The starting design is a 77-residue minibinder that sits on its target, an archaeal Roadblock/LAMTOR2 domain-containing protein, in two ways. Its first helix lies along a largely hydrophobic target helix, while its first strand pairs with the edge of the target's sheet.

Target sequence: MSKDKLLALTQILENMNKKGGFSASVISGEDGLVVAEASSSGNKQVIAAMASLAHSTAMRVKDQIGLGDLEQVTIETSDGIIVFKSVEIPKRKFILAAILPISAKRRFADAASVLLFKDRRYERIVDDAVEEVKEIFKE

Starting binder: IERFFRLFQRFVAKLEQVEREGIPDEDLPKTPPPATEDSVIVKVTAKFPNPSDPDARDILTFWFDANTNELSITRKN

Backbone model:
Amino acid sequence: MSKDKLLALTQILENMNKKGGFSASVISGEDGLVVAEASSSGNKQVIAAMASLAHSTAMRVKDQIGLGDLEQVTIETSDGIIVFKSVEIPKRKFILAAILPISAKRRFADAASVLLFKDRRYERIVDDAVEEVKEIFKE
Amino acid sequence: IERFFRLFQRFVAKLEQVEREGIPDEDLPKTPPPATEDSVIVKVTAKFPNPSDPDARDILTFWFDANTNELSITRKN
Repeated sequence: MSKDKLLALTQILENMNKKGGFSASVISGEDGLVVAEASSSGNKQVIAAMASLAHSTAMRVKDQIGLGDLEQVTIETSDGIIVFKSVEIPKRKFILAAILPISAKRRFADAASVLLFKDRRYERIVDDAVEEVKEIFKE
Repeated sequence: IERFFRLFQRFVAKLEQVEREGIPDEDLPKTPPPATEDSVIVKVTAKFPNPSDPDARDILTFWFDANTNELSITRKN
């Protein structure tokens, strides 16, 4: 991984966090090894482990039911939202994780904020970041 | 984030139990059972590309109640 690509990945995650109000984001391999992170906390290893577990669990269920490849997993609780997106690039697969904390969810609790969650705009912001990551590894 | 991970780990453990019993691969319900006021719901949504229609997604939703340790699975095409 070139130094320039690592910096670009970090910048993508930082910009995504600003746009979406995410408290943390991580790009990791399927094995749970962190590739890039943007966060105010030291939770990157937990987030990467969770991404690996979410991915492997969903892949096992898809095999039992006969569905296609996993694209996205979203976990919603009263504590907040975590989105995991598969990122397919040449010769590699990353998992991008983004965490929207309960404080940001409470900020969206008024009527306009409810519409923002119903529109799933945080998912579109993550999707845009995924496309930026793919662009870095084009070619 | 640690509480998130613990809840997810409990969901995974329950899902593994349900997998051993066998997940129906068709005719899953489209709506979950009603929640009670004491419910602690972990909603996990997984999206898969539909190979027949690139604009469509197969969506599995897992409704895990952390208080009762019950899991419901719904599917939408």

The binder's Phe4, Phe5 and Phe8 gather around target Met50, Leu53 and Ile75, flanked by salt bridges to target Asp79 and Arg60. Its Lys43, Thr45 and Lys47 make the strand's backbone hydrogen bonds, and its Phe48 rests against the target loop around Leu67. All structures here are modeled, and the effects on binding are estimates that no experiment has tested. Each variant mutates the template, meaning the best binder so far.

Phe5Met+Leu7Gln leaves predicted binding about where it was. On the first helix, methionine keeps the ring's contacts with target Val46 and Met50 but misses Ala49, and glutamine only grazes target Thr77, as leucine did. The starting design remains the template.

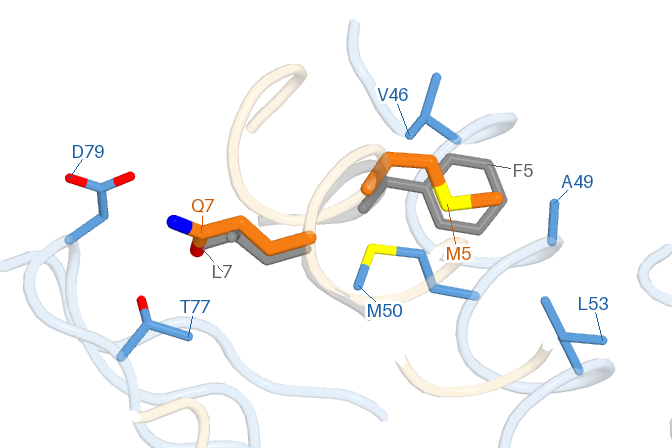
Phe5Met+Leu7Gln near target Val46, Met50 and Thr77, with old side chains gray, new ones orange and target residues blue. Throughout, dashed lines are the polar contacts of just the one model drawn; the description keeps to bonds found in a majority of the models.

Pro49Lys brings a large predicted gain and becomes the template. Both residues lie against target Glu71 at the end of the first strand, but lysine adds backbone hydrogen bonds to target Gly68 and Asp69, and the neighboring binder Phe48 picks up target Ala58 and Asp69. Proline has no amide hydrogen and restricts the backbone, so removing it probably lets the pairing run further.

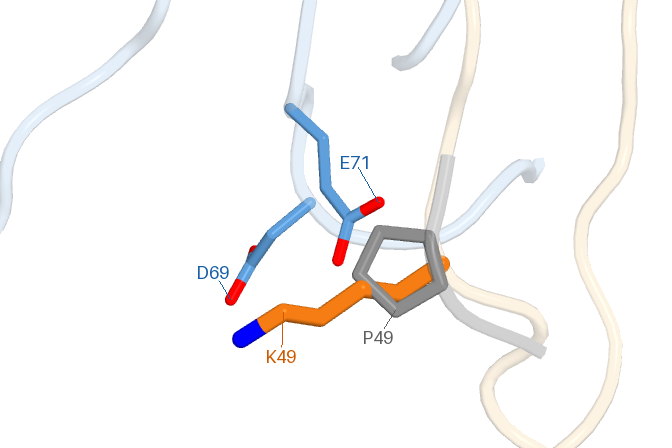
Pro49Lys beside target Asp69 and Glu71.

Leu15Val+Phe48Leu makes little predicted difference and is set aside. Valine meets target Thr57 from the helix. On the strand, leucine holds target Lys62, Leu67 and Leu70 while giving up Ala58, Gly68 and Asp69, so a smaller hydrophobe may cover the essential part of this site.

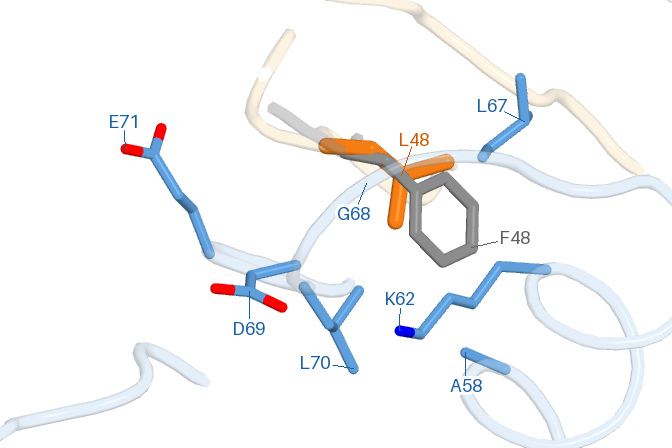
Phe48Leu among target Lys62, Leu67 and Leu70.

With Val12Met+Ile23Val comes a predicted loss, so the template stands. The helical contact at binder position 12 shifts from target Leu53 to Thr57. In the following loop, valine keeps target Ile65 and gains a backbone hydrogen bond to Gln64, but no longer reaches Val61. Poorer hydrophobic fit is plausible, though either mutation could be responsible.

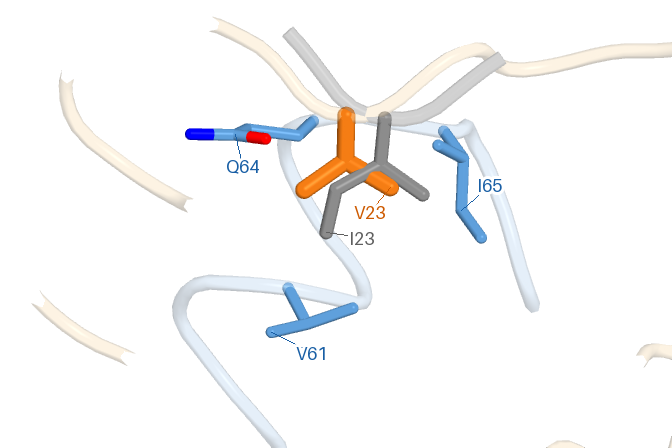
Ile23Val near target Val61, Gln64 and Ile65.

Phe62Leu gives a predicted loss and is dropped. The ring reaches from the second strand to target Val61, whereas leucine finds no lasting partner. In this template, that hydrophobic contact may be worth keeping.

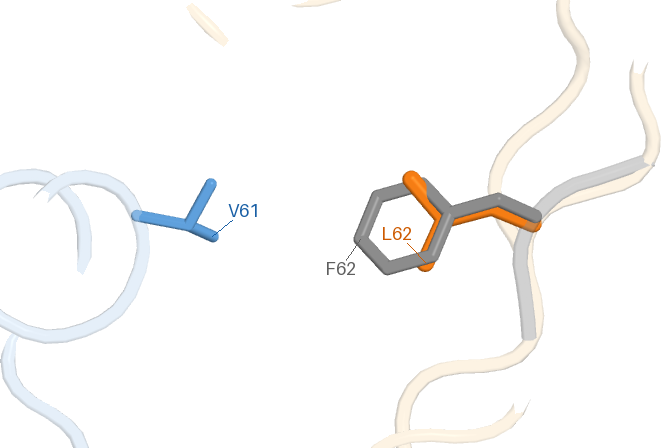
Phe62Leu opposite target Val61.

Phe4Met+Ala46Phe yields a predicted gain, and both mutations carry forward. Alanine scarcely reaches the target from the first strand, while phenylalanine spans target Ala58 and Val73, plausibly filling space between helix and sheet. Methionine keeps much of the old ring's site, including target Ile81 and Ile82, but loses Ile75 and Gly80. The two contributions cannot be separated.

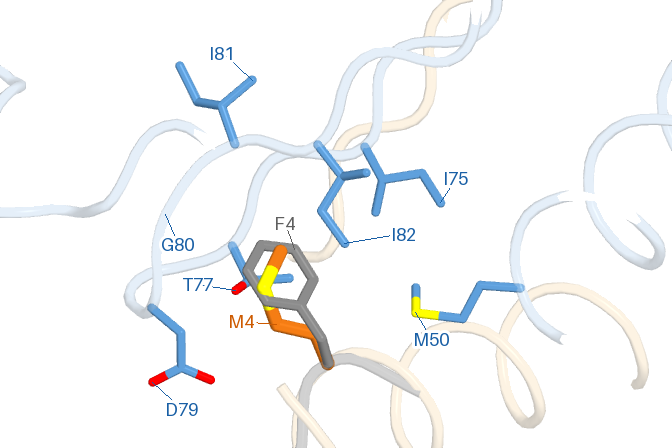
Phe4Met near target Ile75, Thr77, Ile81 and Ile82.

For Phe8Ser+Gln9Trp the prediction is essentially level, and neither is kept. Serine retains target Ile75 but surrenders Leu53 and Ala54. Next to it on the helix, tryptophan covers target Ala49, Met50 and Leu53, where glutamine hardly made contact. One new ring may be compensating for the removal of another.

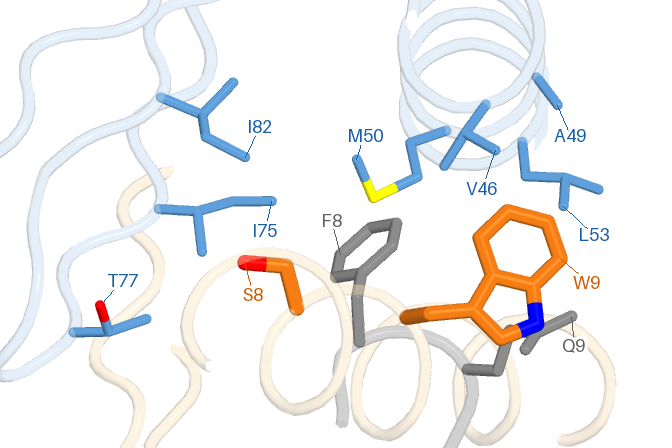
Phe8Ser+Gln9Trp facing target Ala49, Met50, Leu53 and Ile75.

Asp25Leu+Phe46Met produces a predicted gain and takes over as template. In the loop, leucine replaces a charged group against target Ile65, a more natural partner for that nonpolar side chain. On the strand, flexible methionine keeps target Ala58 and Val73 and adds Val61. Either change, or both, could account for the gain.

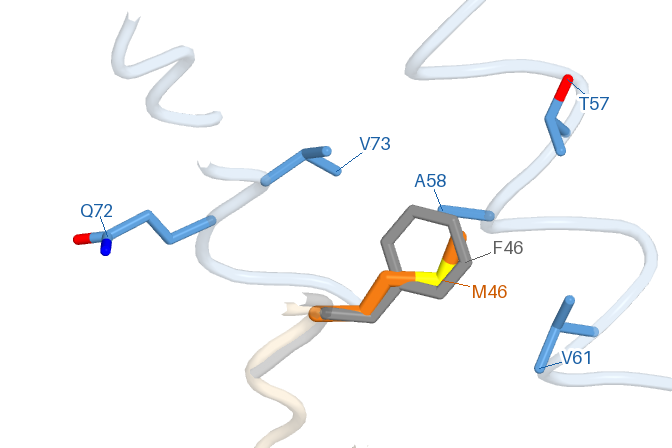
Phe46Met among target Ala58, Val61 and Val73.

Leu60Val+Ile73Phe is predicted to be neutral, leaving the template in place. Shortening the second-strand leucine loosens its contact with target Leu67. On the third strand, where isoleucine had no stable contact, phenylalanine merely brushes target Ile65, and binder Leu25 loses its hold on that residue. These contacts alone do not explain the tolerance.

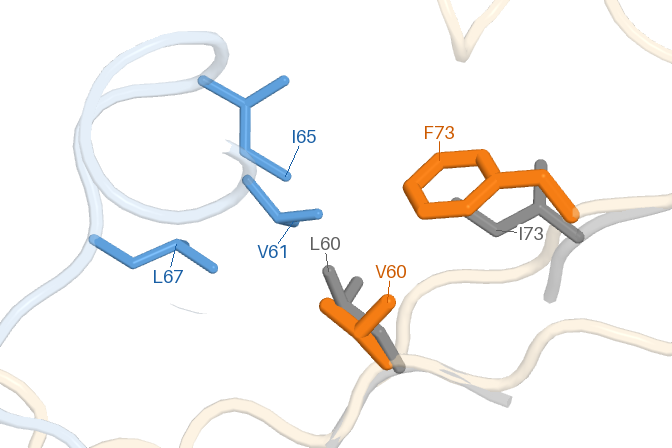
Leu60Val+Ile73Phe near target Val61, Ile65 and Leu67.

Ile1Val+Val12Trp shows neither a predicted gain nor a loss and is not adopted. At the binder's N terminus, valine keeps target Ile99 but releases Asn43, Ile47 and Ile82. Tryptophan touches the same target Leu53 and Thr57 as the valine it replaces, so its extra bulk finds no new partner.

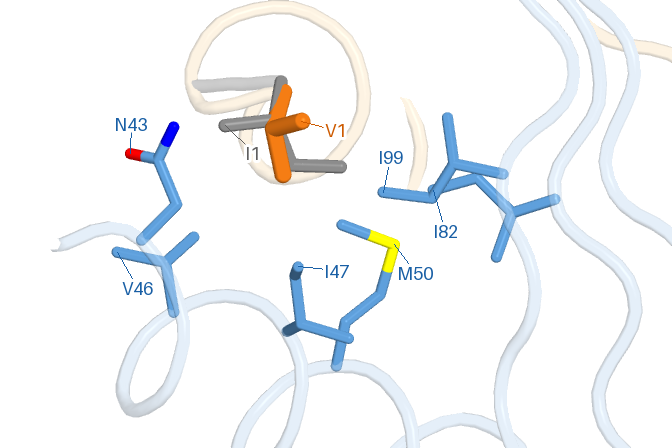
Ile1Val near target Asn43, Ile47, Ile82 and Ile99.

Arg3Phe+Leu7Arg also comes out even in the prediction, and the template holds. Binder position 3 loses its hydrogen bond to target Ser78 and its salt bridge to Asp79. One helical turn along, the new arginine trades leucine's contact with target Thr77 for a bridge to that same aspartate, which may offset the loss.

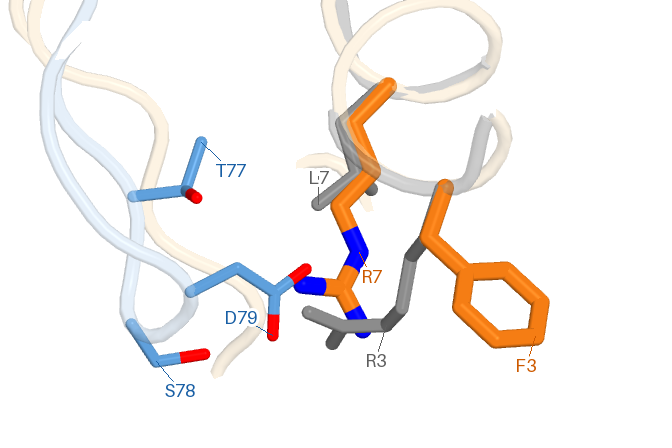
Arg3Phe+Leu7Arg beside target Thr77, Ser78 and Asp79.

Phe11Gln+Leu60Ile hardly moves predicted binding and is left behind. The helical phenylalanine only skims target Thr57, so little is presumably lost when glutamine makes no persistent contact. Isoleucine preserves leucine's packing against target Leu67.

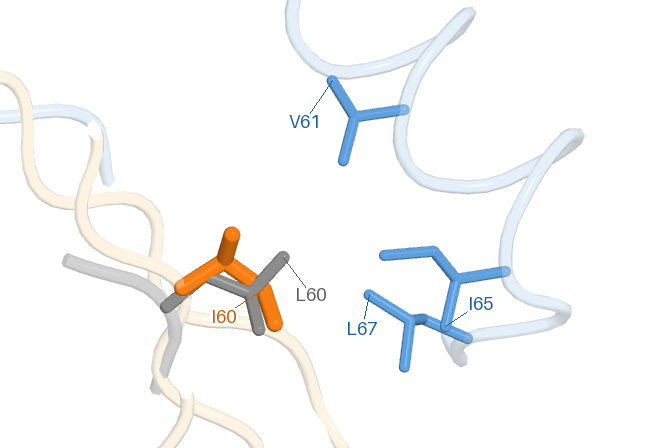
Leu60Ile near target Val61, Ile65 and Leu67.

Phe5Tyr+Phe62Ser has no appreciable predicted effect, so the template is unchanged. Tyrosine covers target Val46, Ala49 and Met50 just as phenylalanine does, while serine loses target Val61. Losing that contact accompanied a predicted loss with Phe62Leu. Binder Met46 now also reaches target Val61 and may make the ring less necessary, although compensation by the tyrosine cannot be excluded.

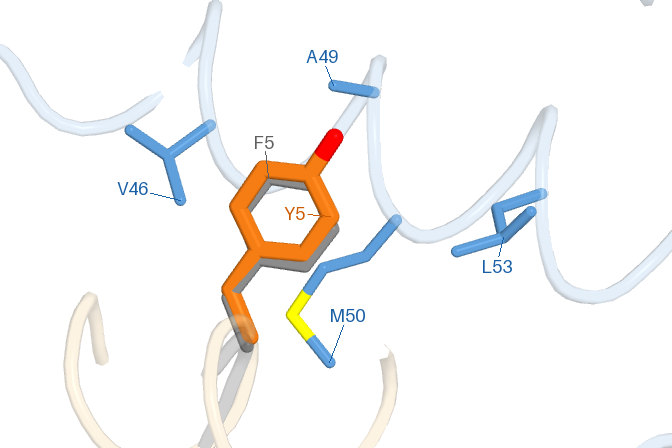
Phe5Tyr over target Val46, Ala49 and Met50.

Phe5Lys is about equal to the template in predicted binding and does not replace it. Lysine loses target Ala49 but still lies on Val46 and Met50, probably using the hydrocarbon part of its side chain. Together with the methionine and tyrosine variants, this suggests that the site needs no aromatic ring.

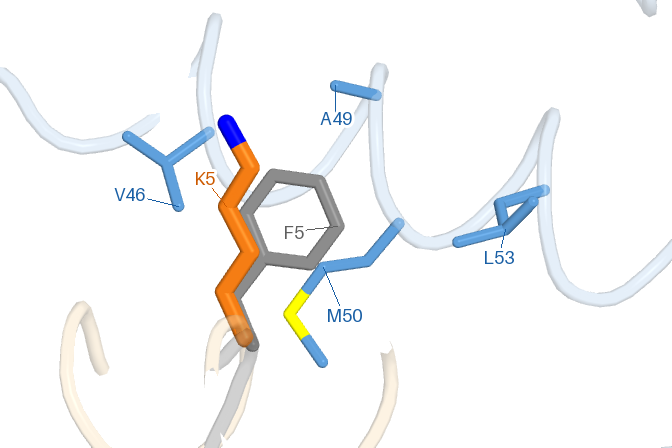
Phe5Lys alongside target Val46, Ala49 and Met50.

Lys49His+Leu60Met leaves the prediction much the same and is not carried forward. Histidine keeps the backbone hydrogen bond to target Asp69 and restores one to Gly68, while methionine adds target Ile65 to the existing Leu67 contact. The tolerance of histidine supports the idea that binder position 49 works mainly through its backbone.

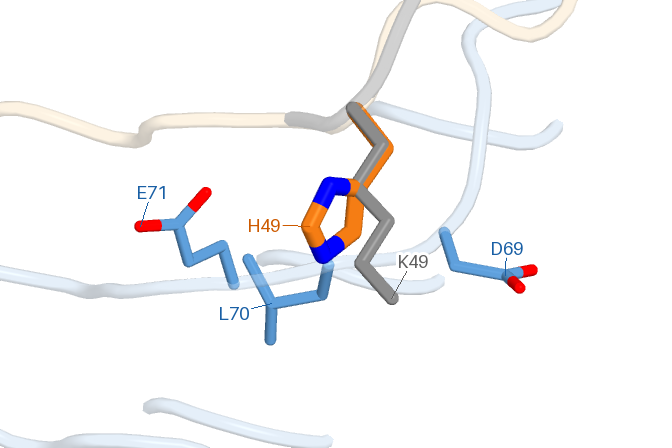
Lys49His beside target Asp69, Leu70 and Glu71.

Glu16Tyr registers no clear predicted change and is not retained. The helical glutamate's salt bridge to target Arg60 gives way to tyrosine packing on the same residue. Aromatic rings often sit well against arginine, so this may be a roughly even exchange.

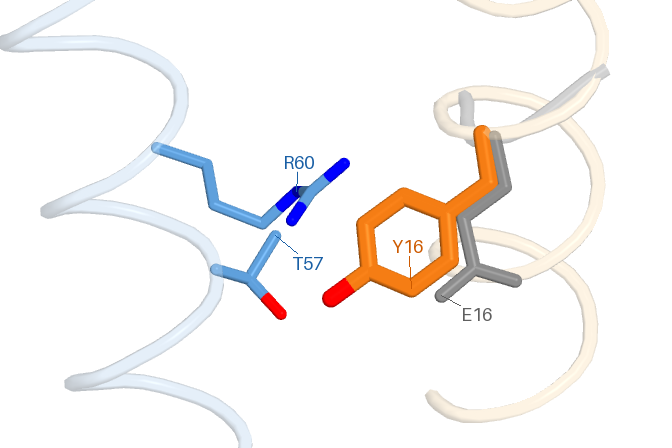
Glu16Tyr near target Thr57 and Arg60.

The best design is therefore the template carrying Phe4Met+Asp25Leu+Ala46Met+Pro49Lys, a large predicted gain over the start, with a confidently modeled interface.

Final binder: IERMFRLFQRFVAKLEQVEREGIPLEDLPKTPPPATEDSVIVKVTMKFKNPSDPDARDILTFWFDANTNELSITRKN

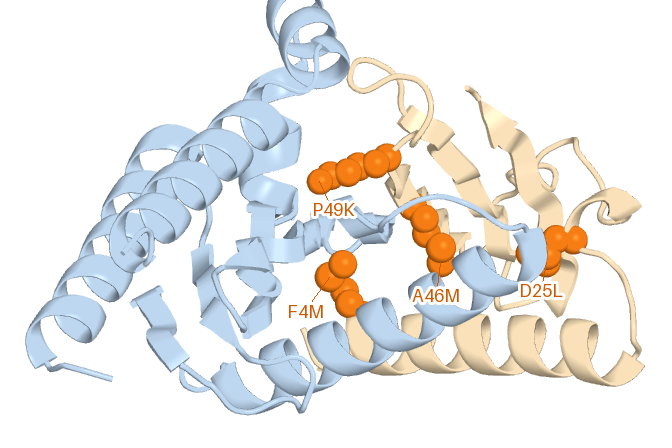
The final complex, with the target pale blue, the binder pale orange and the side chains that differ from the start as orange spheres.

Above all, the predictions favor a binder strand that pairs with the target's edge from Glu76 back to Asp69, through the backbone of binder positions 43, 45, 47 and 49. Lysine or histidine serves at 49, where proline is best avoided. Between these backbone contacts, they favor substantial hydrophobic side chains: methionine at 46 toward target Ala58, Val61 and Val73, and phenylalanine or leucine at 48 toward target Leu67 and Leu70. Binder Met4 near target Ile82 and binder Leu25 on target Ile65 complete the favored set, though their predicted gains each came together with a change at 46.

Along the binder helix, the models favor hydrophobic cover for target Met50 and Leu53, supplied here by positions 5, 8 and 12, with an arginine near target Asp79 and a partner for target Arg60. Binder positions 5 and 60 accept several side chains, and added bulk at 12 shows no predicted benefit. Thinning the packing around target Val61 calls for caution, since both predicted losses removed contacts there, although binder Phe62 appears more dispensable once Met46 shares that surface.